Reshaping a nanobody against a bacterial HicB-like antitoxin

A tryptophan on a beta strand is the landmark of this site on the target, a bacterial HicB-like antitoxin domain protein. The site also includes a strand bearing tyrosine, serine and glutamine, acidic loops, and a helix with both polar and nonpolar side chains. All structures and outcomes here are computed, not measured, with each effect drawn from a comparison of predicted interfaces.

Target: MNYKAVIHPEPDGGFWGEIPALAGCYSQGETVEELMVNLREAATGYLEVLRAEGRTPDPEVQILELAV

Starting nanobody: QVQLVESGGGLVQAGGSLRLSCAASRSKRRFMYMGWYRQAPGKQRELVADIDFFGSADYADSVKGRFTIARDNAKNTAYLQMNSLKPEDTAVYYCNARKNEFDPQPLWGQGTQVTVSS

Predicted complex (target, then binder):
């Protein structure tokens, strides 16, 4: 199953990220590659909790470009 | 090696205050969660306070209203202001940091002793 991740650079280096379909699922890393590994870890745990509670994830979000 | 370095512990009289600091050494890594646990002799380590990257804090019932956790993300540092200290607060305080809620290998500090005398 694939989820969209949103990656946020930090001013002094490093990144944090989130998965919009999984509210509250966050992680961090020194590089985008490390962050993606850590987000997979966080999402795996999140989904196990949802399953144990009999809940399902929110629908996937759309990400669109908007010219201004 | 990335380490959490605690400071600010010591001996204080009941009713006094201390401020603990925890800084992540040798890393610009930002942790999604930072907090403090404490362990008194013969007891299990227990959560004292936790704060997420966005500043949302959670506290053990035994310290609510007396302790305040804060963090400075630019300095990669968390602070625990401990007011109205009681002898029951005597413990080793350990800083904790996690990259996400389900981190199987959180970082721990070496611990700082807090001793509250009557």
């Amino acid at each position: 199953m694939n989820y969209k991740a949103v990656i946020h650079p930090e001013p002094d280096g490093g990144f944090w990220g989130e998965i919009p379909a999984l509210a509250g699922c966050y992680s961090q890393g020194e590089t985008v590659e490390e962050l993606m590994v850590n987000l997979r870890e966080a999402a795996t745990g999140y989904l196990e909790v949802l399953r144990a509670e009999g809940r399902t994830p929110d629908p996937e979000v759309q990400i669109l470009e908007l010219a201004v | 090696q990335v380490q959490l370095v605690e400071s600010g512990g010591g001996l204080v009289q009941a009713g006094g205050s201390l401020r603990l600091s925890c800084a992540a050494s040798r890393s610009k890594r930002r942790f999604m969660y930072m907090g403090w646990y404490r362990q008194a002799p013969g007891k299990q380590r227990e959560l004292v306070a936790d704060i997420d990257f966005f500043g949302s804090a959670d506290y053990a019932d035994s310290v609510k209203g007396r302790f305040t956790i804060a963090r400075d993300n630019a300095k990669n540092t968390a602070y625990l202001q401990m007011n109205s200290l009681k002898p029951e607060d005597t413990a080793v305080y350990y800083c904790n940091a996690r990259k996400n809620e389900f981190d199987p290998q959180p970082l721990w500090g070496q611990g700082t002793q807090v001793t509250v005398s009557s």

Numbering runs sequentially along each chain. Each mutant is made from, and compared with, the working design, meaning the best so far.

Problem: Is the F54L mutant worth synthesizing for tighter binding?

Solution: Likely so, as binding is predicted to improve. In the binder's CDR2, Phe54 lies against target Trp16 and Tyr26, whereas leucine only grazes Tyr26. Binder Arg29 gains hydrogen bonds to the target backbone at Asp12 and Gly13, although binder Arg30 loses its salt bridge to Asp12. The smaller side chain may let CDR1 settle differently. F54L is carried forward.

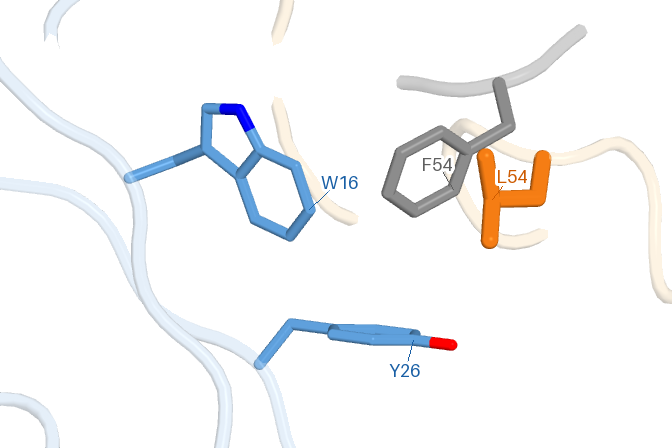
F54L beside target Trp16 and Tyr26, with the old side chain gray, the new one orange and target residues blue. Only one of the repeated predictions is pictured each time, with dashes for its possible hydrogen bonds; the text follows the consensus of the predictions, so the two can differ.

Problem: Should I worry that L54P+N100D+F102Y might wreck binding?

Solution: Yes, binding is predicted to worsen greatly, and no reliable pose emerges. In CDR3, Asn100 ordinarily hydrogen-bonds to target Ser27, Glu41 and the Asn38 backbone, while Phe102 covers target Ala42, Gly45, Tyr46 and Val49. Aspartate may repel Glu41, and a hydroxyl may suit the nonpolar patch poorly, but proline could also contribute.

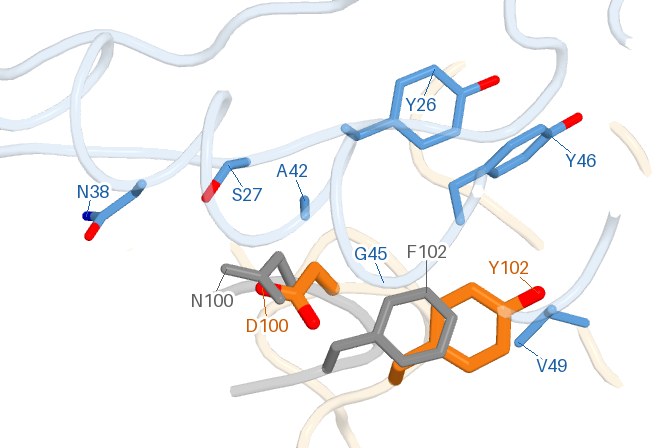
F102Y and N100D with target Ser27, Asn38, Ala42 and Tyr46.

Problem: Does R30I+Y33F+N100W disrupt association with the target?

Solution: Yes, severe disruption is predicted, leaving the binder's placement uncertain. The replacements remove the groups that link binder Arg30 to target Glu10, binder Tyr33 to the target backbone, and binder Asn100 to its polar partners. Tryptophan may also be too bulky between the target's strand and helix.

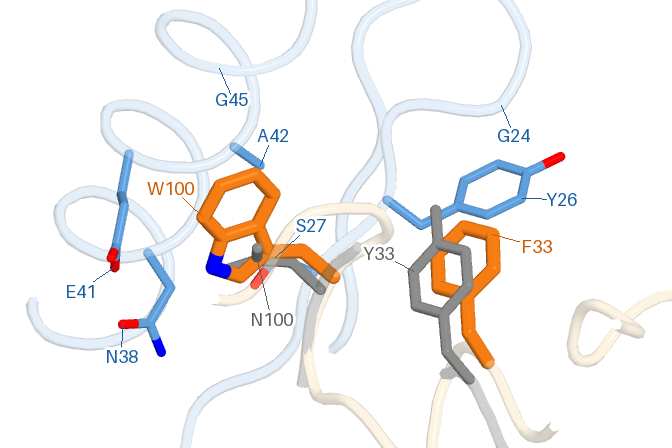
N100W and Y33F with target Gly24, Tyr26, Ser27 and Glu41.

Problem: Could you say whether D52S+N100H is favourable for binding?

Solution: It is predicted to be unfavourable. Binder His100 keeps a hydrogen bond to target Glu41 but lacks asparagine's bonds to Ser27 and the Asn38 backbone, suggesting that the ring cannot match the amide's geometry. Binder position 52 also loses its light touch on target Tyr26.

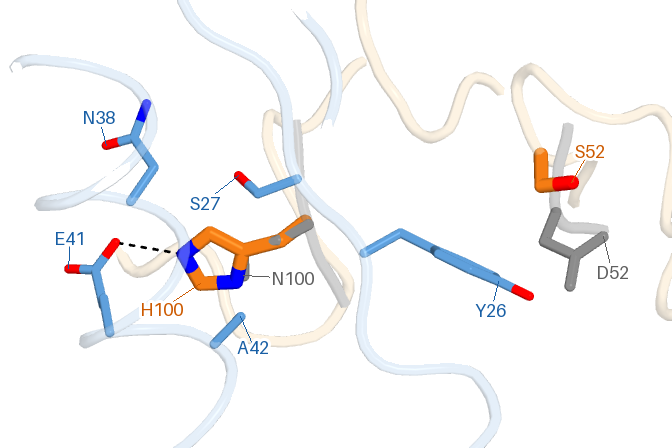
N100H and D52S with target Tyr26, Ser27, Asn38 and Glu41.

Problem: If tighter binding is the goal, is Y33R+K99Q worth making?

Solution: No, it is expected to bind far more weakly, and it has no dependable pose. Binder Lys99 normally forms a salt bridge with target Glu41, which neutral glutamine cannot do. Arginine also replaces the ring resting on target Tyr26, so either loss could matter.

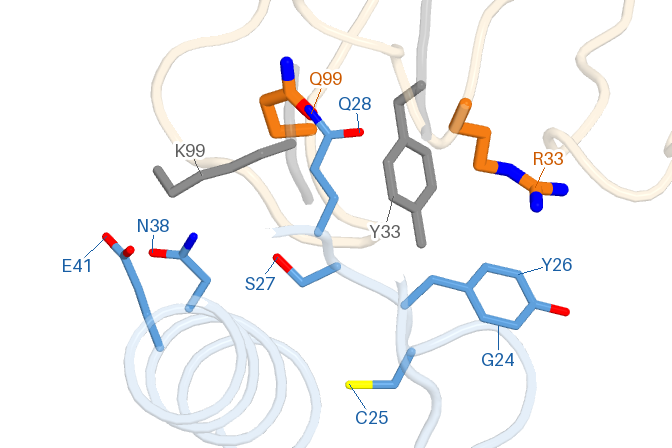
K99Q and Y33R with target Tyr26, Gln28, Asn38 and Glu41.

Problem: Is there reason to fear that L54F+Q105K harms binding?

Solution: Yes, predicted binding worsens. Binder Phe54 returns to target Trp16 and Tyr26, but binder Arg29 and Tyr33 lose hydrogen bonds to the target backbone at Asp12 and Tyr26, respectively. Binder position 105 makes no lasting contact either way. Given the F54L result, phenylalanine is the likelier cause.

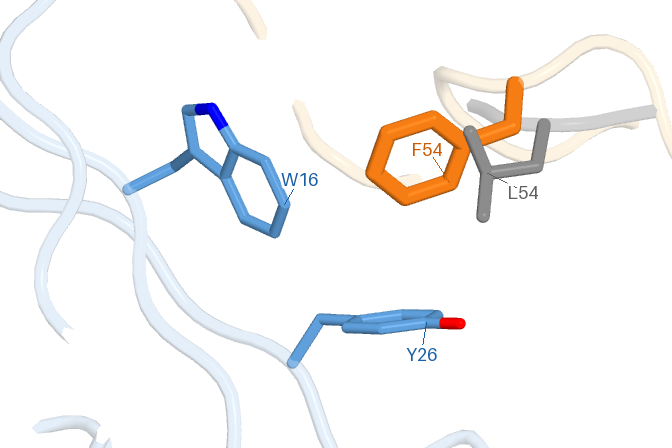
L54F beside target Trp16 and Tyr26.

Problem: Does R29Q+R30T+M32F interfere with association?

Solution: Yes, modelled association weakens, and the pose changes. These CDR1 replacements give up salt bridges to target Glu30 and Glu10. Binder Met32 lies across target Trp16 and the strand from Tyr26 to Gln28, whereas Phe32 sits mainly against the helix. New hydrogen bonds from binder Gln29 and Thr30 apparently do not compensate.

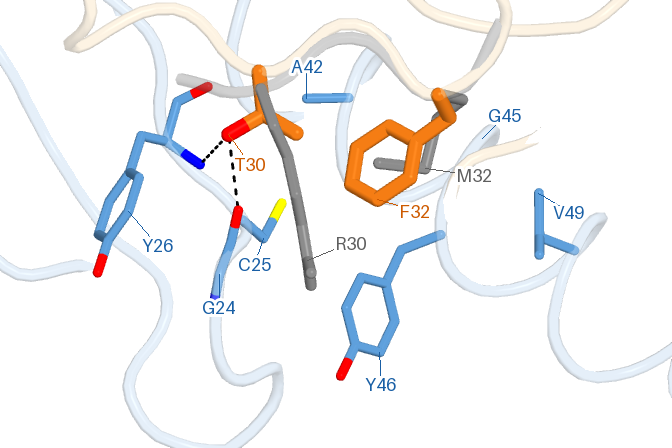
M32F and R30T with target Tyr26, Ala42 and Tyr46, the old binder laid onto the new pose.

Problem: Would R29H+N100D be a favourable change?

Solution: No, the prediction is strongly unfavourable, with no trustworthy pose. Histidine lacks the reach and dependable charge that binder Arg29 offers target Glu30, and binder Asp100 would again put an acid beside target Glu41. Neither effect is isolated.

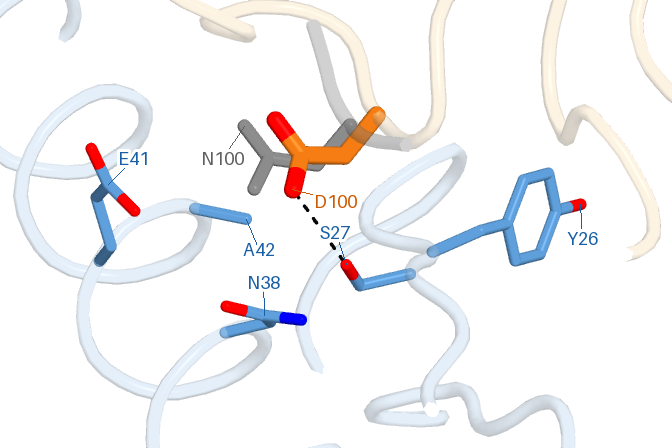
N100D with target Ser27, Asn38 and Glu41.

Problem: Does K99R+N100G+D103M merit synthesis as a tighter binder?

Solution: No, computed binding is much worse. Binder Arg99 bonds to target Gln28 without lysine's salt bridge to Glu41, and binder Gly100 has no side chain for hydrogen bonding. Removing binder Asp103 should ease repulsion from Glu41, but any benefit seems outweighed.

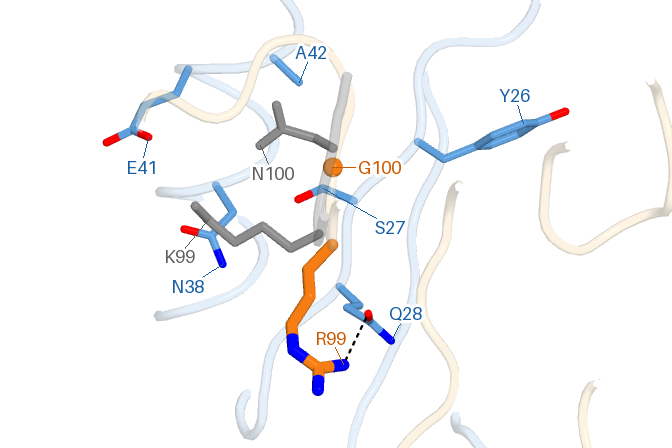
K99R and N100G with target Ser27, Gln28 and Glu41.

Problem: Should I be concerned that R29Y+F53L might spoil binding?

Solution: Yes, a large loss is predicted. Binder Tyr29 rests along target Gln28 to Glu30 without arginine's salt bridge or hydrogen bonds. Binder Leu53 retains target Trp16 but loses Tyr26, and binder Arg30 and Met32 lose their backbone bonds to target Gln28. Both CDR1 and CDR2 appear affected.

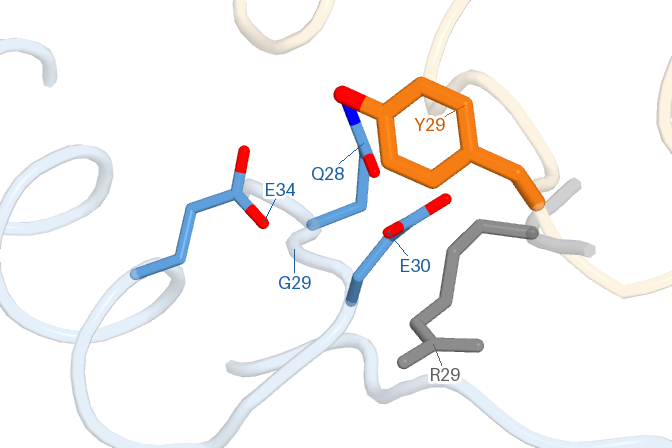
R29Y with target Gln28, Gly29, Glu30 and Glu34, the old binder laid onto the new pose.

Problem: Is association disrupted by R29T+D52E+L54V?

Solution: Yes, it is predicted to weaken. Binder Thr29 hydrogen-bonds to target Gln28 but cannot replace the salt bridge to Glu30, a plausible source of the decline. In CDR2, Glu52 only skims target Tyr26, as aspartate does, while Val54 leans on that ring.

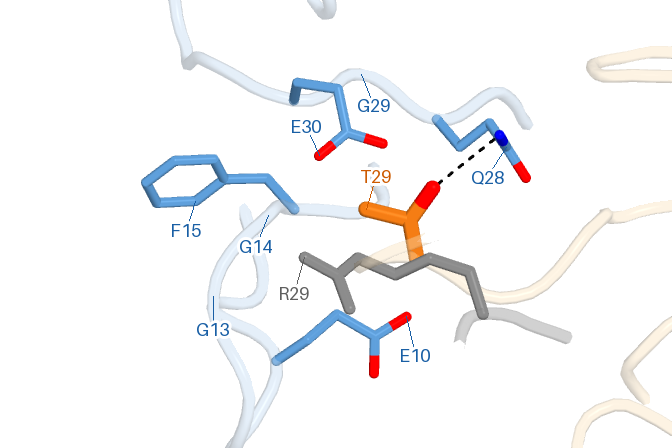
R29T with target Glu10, Gly14, Gln28 and Glu30.

Problem: Could you tell me whether L54A+A57T+Q105D favours binding?

Solution: It does not, according to the prediction. Direct contacts explain little, since binder Ala54 still brushes target Tyr26 and positions 57 and 105 have no stable target partner. The effect may be indirect, as binder Arg29 loses its hold on the backbone of target Asp12 and Gly13.

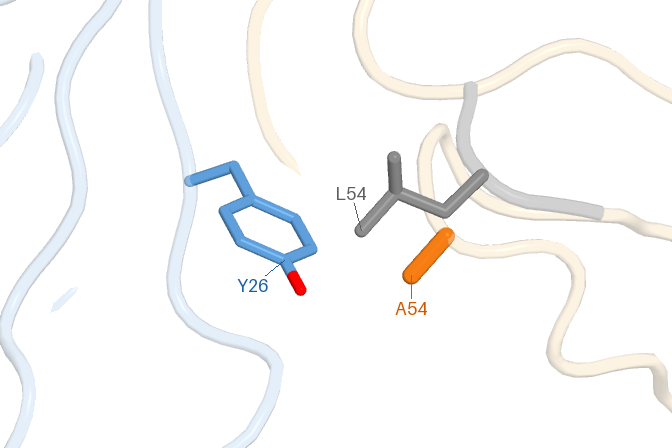
L54A beside target Tyr26.

Problem: Is N100M+F102M worth synthesizing to strengthen binding?

Solution: No, much weaker binding is expected, and no convincing pose is found. Methionine cannot reproduce the hydrogen bonds of binder Asn100, and it may cover the target helix less well than the flat ring of binder Phe102.

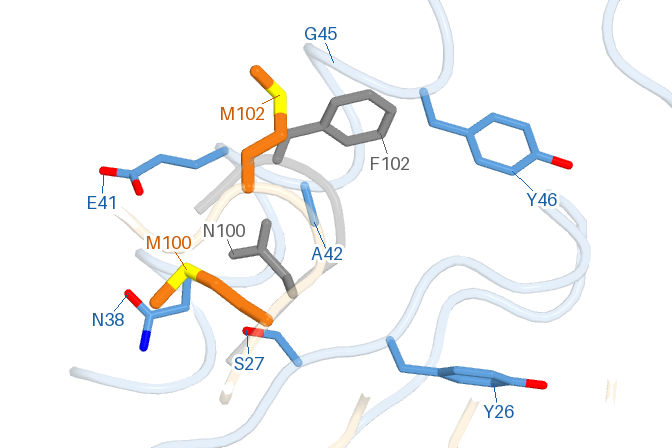
N100M and F102M with target Ser27, Glu41, Ala42 and Tyr46.

Problem: Need I worry about K28Y+M32W+F53W damaging binding?

Solution: Yes, predicted binding falls sharply, and the pose is unresolved. Binder Met32 and Phe53 both already press against target Trp16 and Tyr26, so tryptophans may overcrowd that surface. Binder Lys28 has only a marginal contact with target Asp12 to lose.

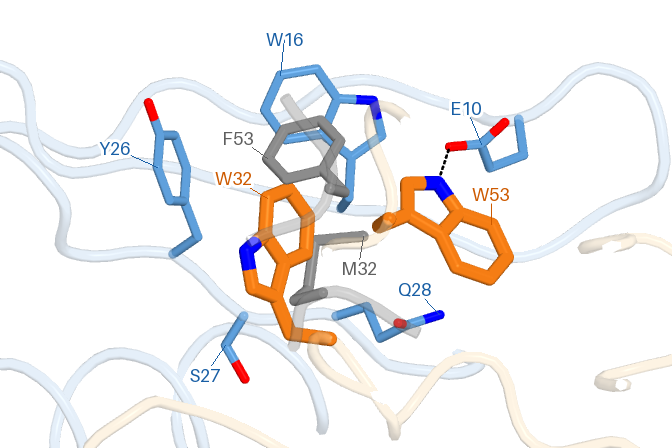
M32W and F53W with target Trp16, Tyr26 and Gln28.

Problem: Does F31Y+Y33F disrupt association?

Solution: No, it is predicted to promote association. Binder position 31 still only grazes target Gln28, while binder Phe33 stays against target Tyr26 and gives up hydrogen bonds to the Gly24 and Tyr26 backbone. These contacts do not explain the gain, but they suggest that the Tyr33 hydroxyl is dispensable. Both replacements join the working design.

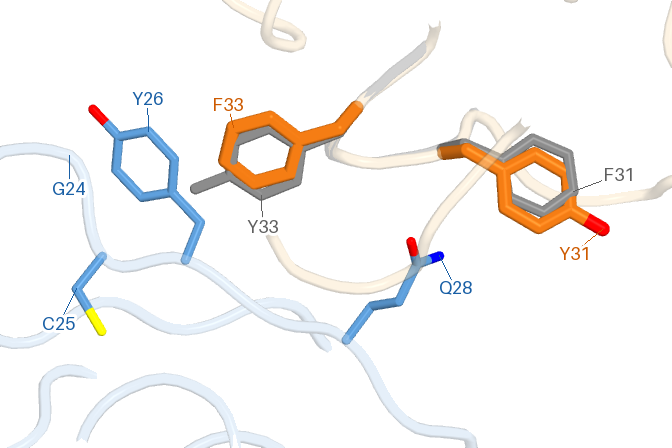
Y33F and F31Y with target Gly24, Tyr26 and Gln28.

Problem: Is F53E+F102Y a favourable change for binding?

Solution: No, it is computed to be highly unfavourable, with no credible placement. Glutamate puts a charge where binder Phe53 meets target Trp16 and Tyr26, and binder Tyr102 brings a hydroxyl to the target helix. Either could spoil a nonpolar contact.

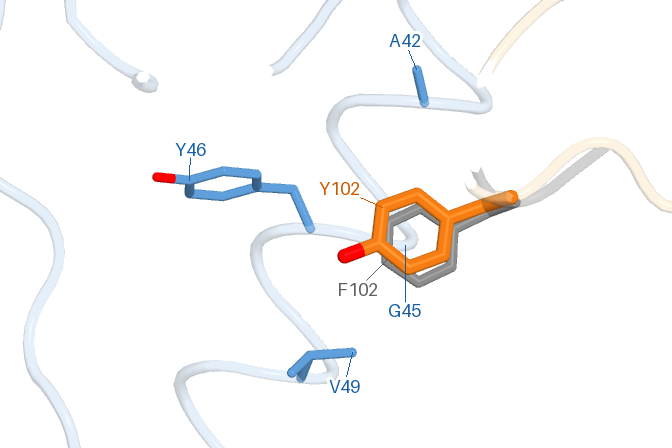
F102Y with target Ala42, Gly45, Tyr46 and Val49.

Problem: Would Y31H+F53Y+P104V be worth making for tighter binding?

Solution: No, predicted binding is far poorer. Binder Tyr53 gains a hydrogen bond to target Glu10 but leaves Tyr26. Binder His31 and Val104 make less contact with target Gln28 and Glu41, respectively, and CDR1 loses hydrogen bonds to target Gly13 and Gln28. Several small losses may add up.

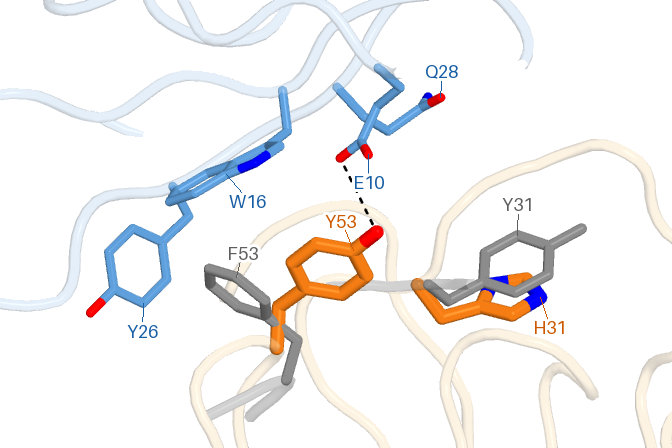
F53Y and Y31H with target Glu10, Trp16, Tyr26 and Gln28.

Problem: Should I worry that D52N+P104R+Q105N might ruin binding?

Solution: No, it is predicted to enhance it. Where binder Pro104 simply rests against target Glu41, Arg104 forms a salt bridge and a hydrogen bond through its own backbone. This is the likeliest source of the gain, though it is not isolated. Binder Asn52 touches target Tyr26 more lightly than aspartate does, and Asn105 has no stable target contact. All three replacements are kept.

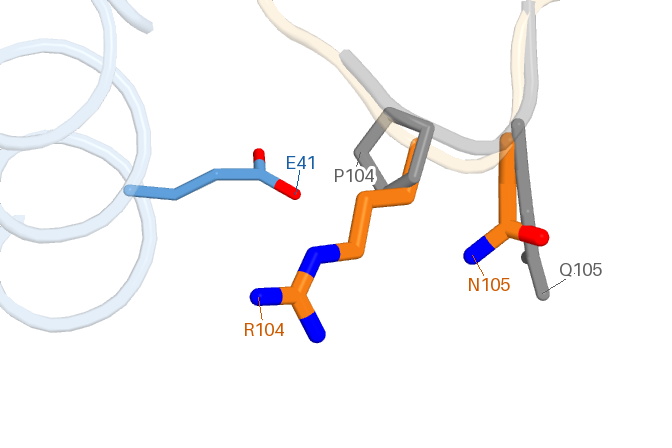
P104R and Q105N with target Glu41.

That mutant is the best design overall, carrying F31Y+Y33F+D52N+F54L+P104R+Q105N. Its predicted binding is far better than that of the start, with moderate confidence in the modelled interface.

Final nanobody: QVQLVESGGGLVQAGGSLRLSCAASRSKRRYMFMGWYRQAPGKQRELVADINFLGSADYADSVKGRFTIARDNAKNTAYLQMNSLKPEDTAVYYCNARKNEFDRNPLWGQGTQVTVSS

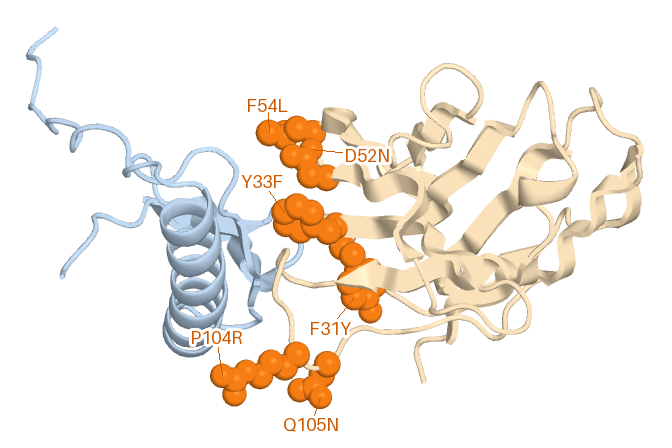
The final complex, with the target pale blue, the binder pale orange and side chains that differ from the start as orange spheres.

At the target helix, the predictions favour a CDR3 that surrounds Glu41 with positive charge and hydrogen bonds, supplied by binder Lys99, Asn100 and Arg104, while Phe102 covers the nonpolar patch nearby. Every mutant replacing Lys99, Asn100 or Phe102 fares worse, although each carries more than one replacement.

Over target Trp16 and Tyr26, they favour nonpolar binder side chains: flexible Met32, the rings of Phe33 and Phe53, and leucine in preference to phenylalanine at 54. Long, positive side chains suit the acidic surroundings, with binder Arg29 reaching target Glu30 and the Asp12 and Gly13 backbone, and binder Arg30 pairing with target Glu10.

The binder changes to avoid, judging from these combined replacements, are an acid or a bulky group at 100, added polarity at 53 or 102, large rings at 32, and the loss of arginine at 29.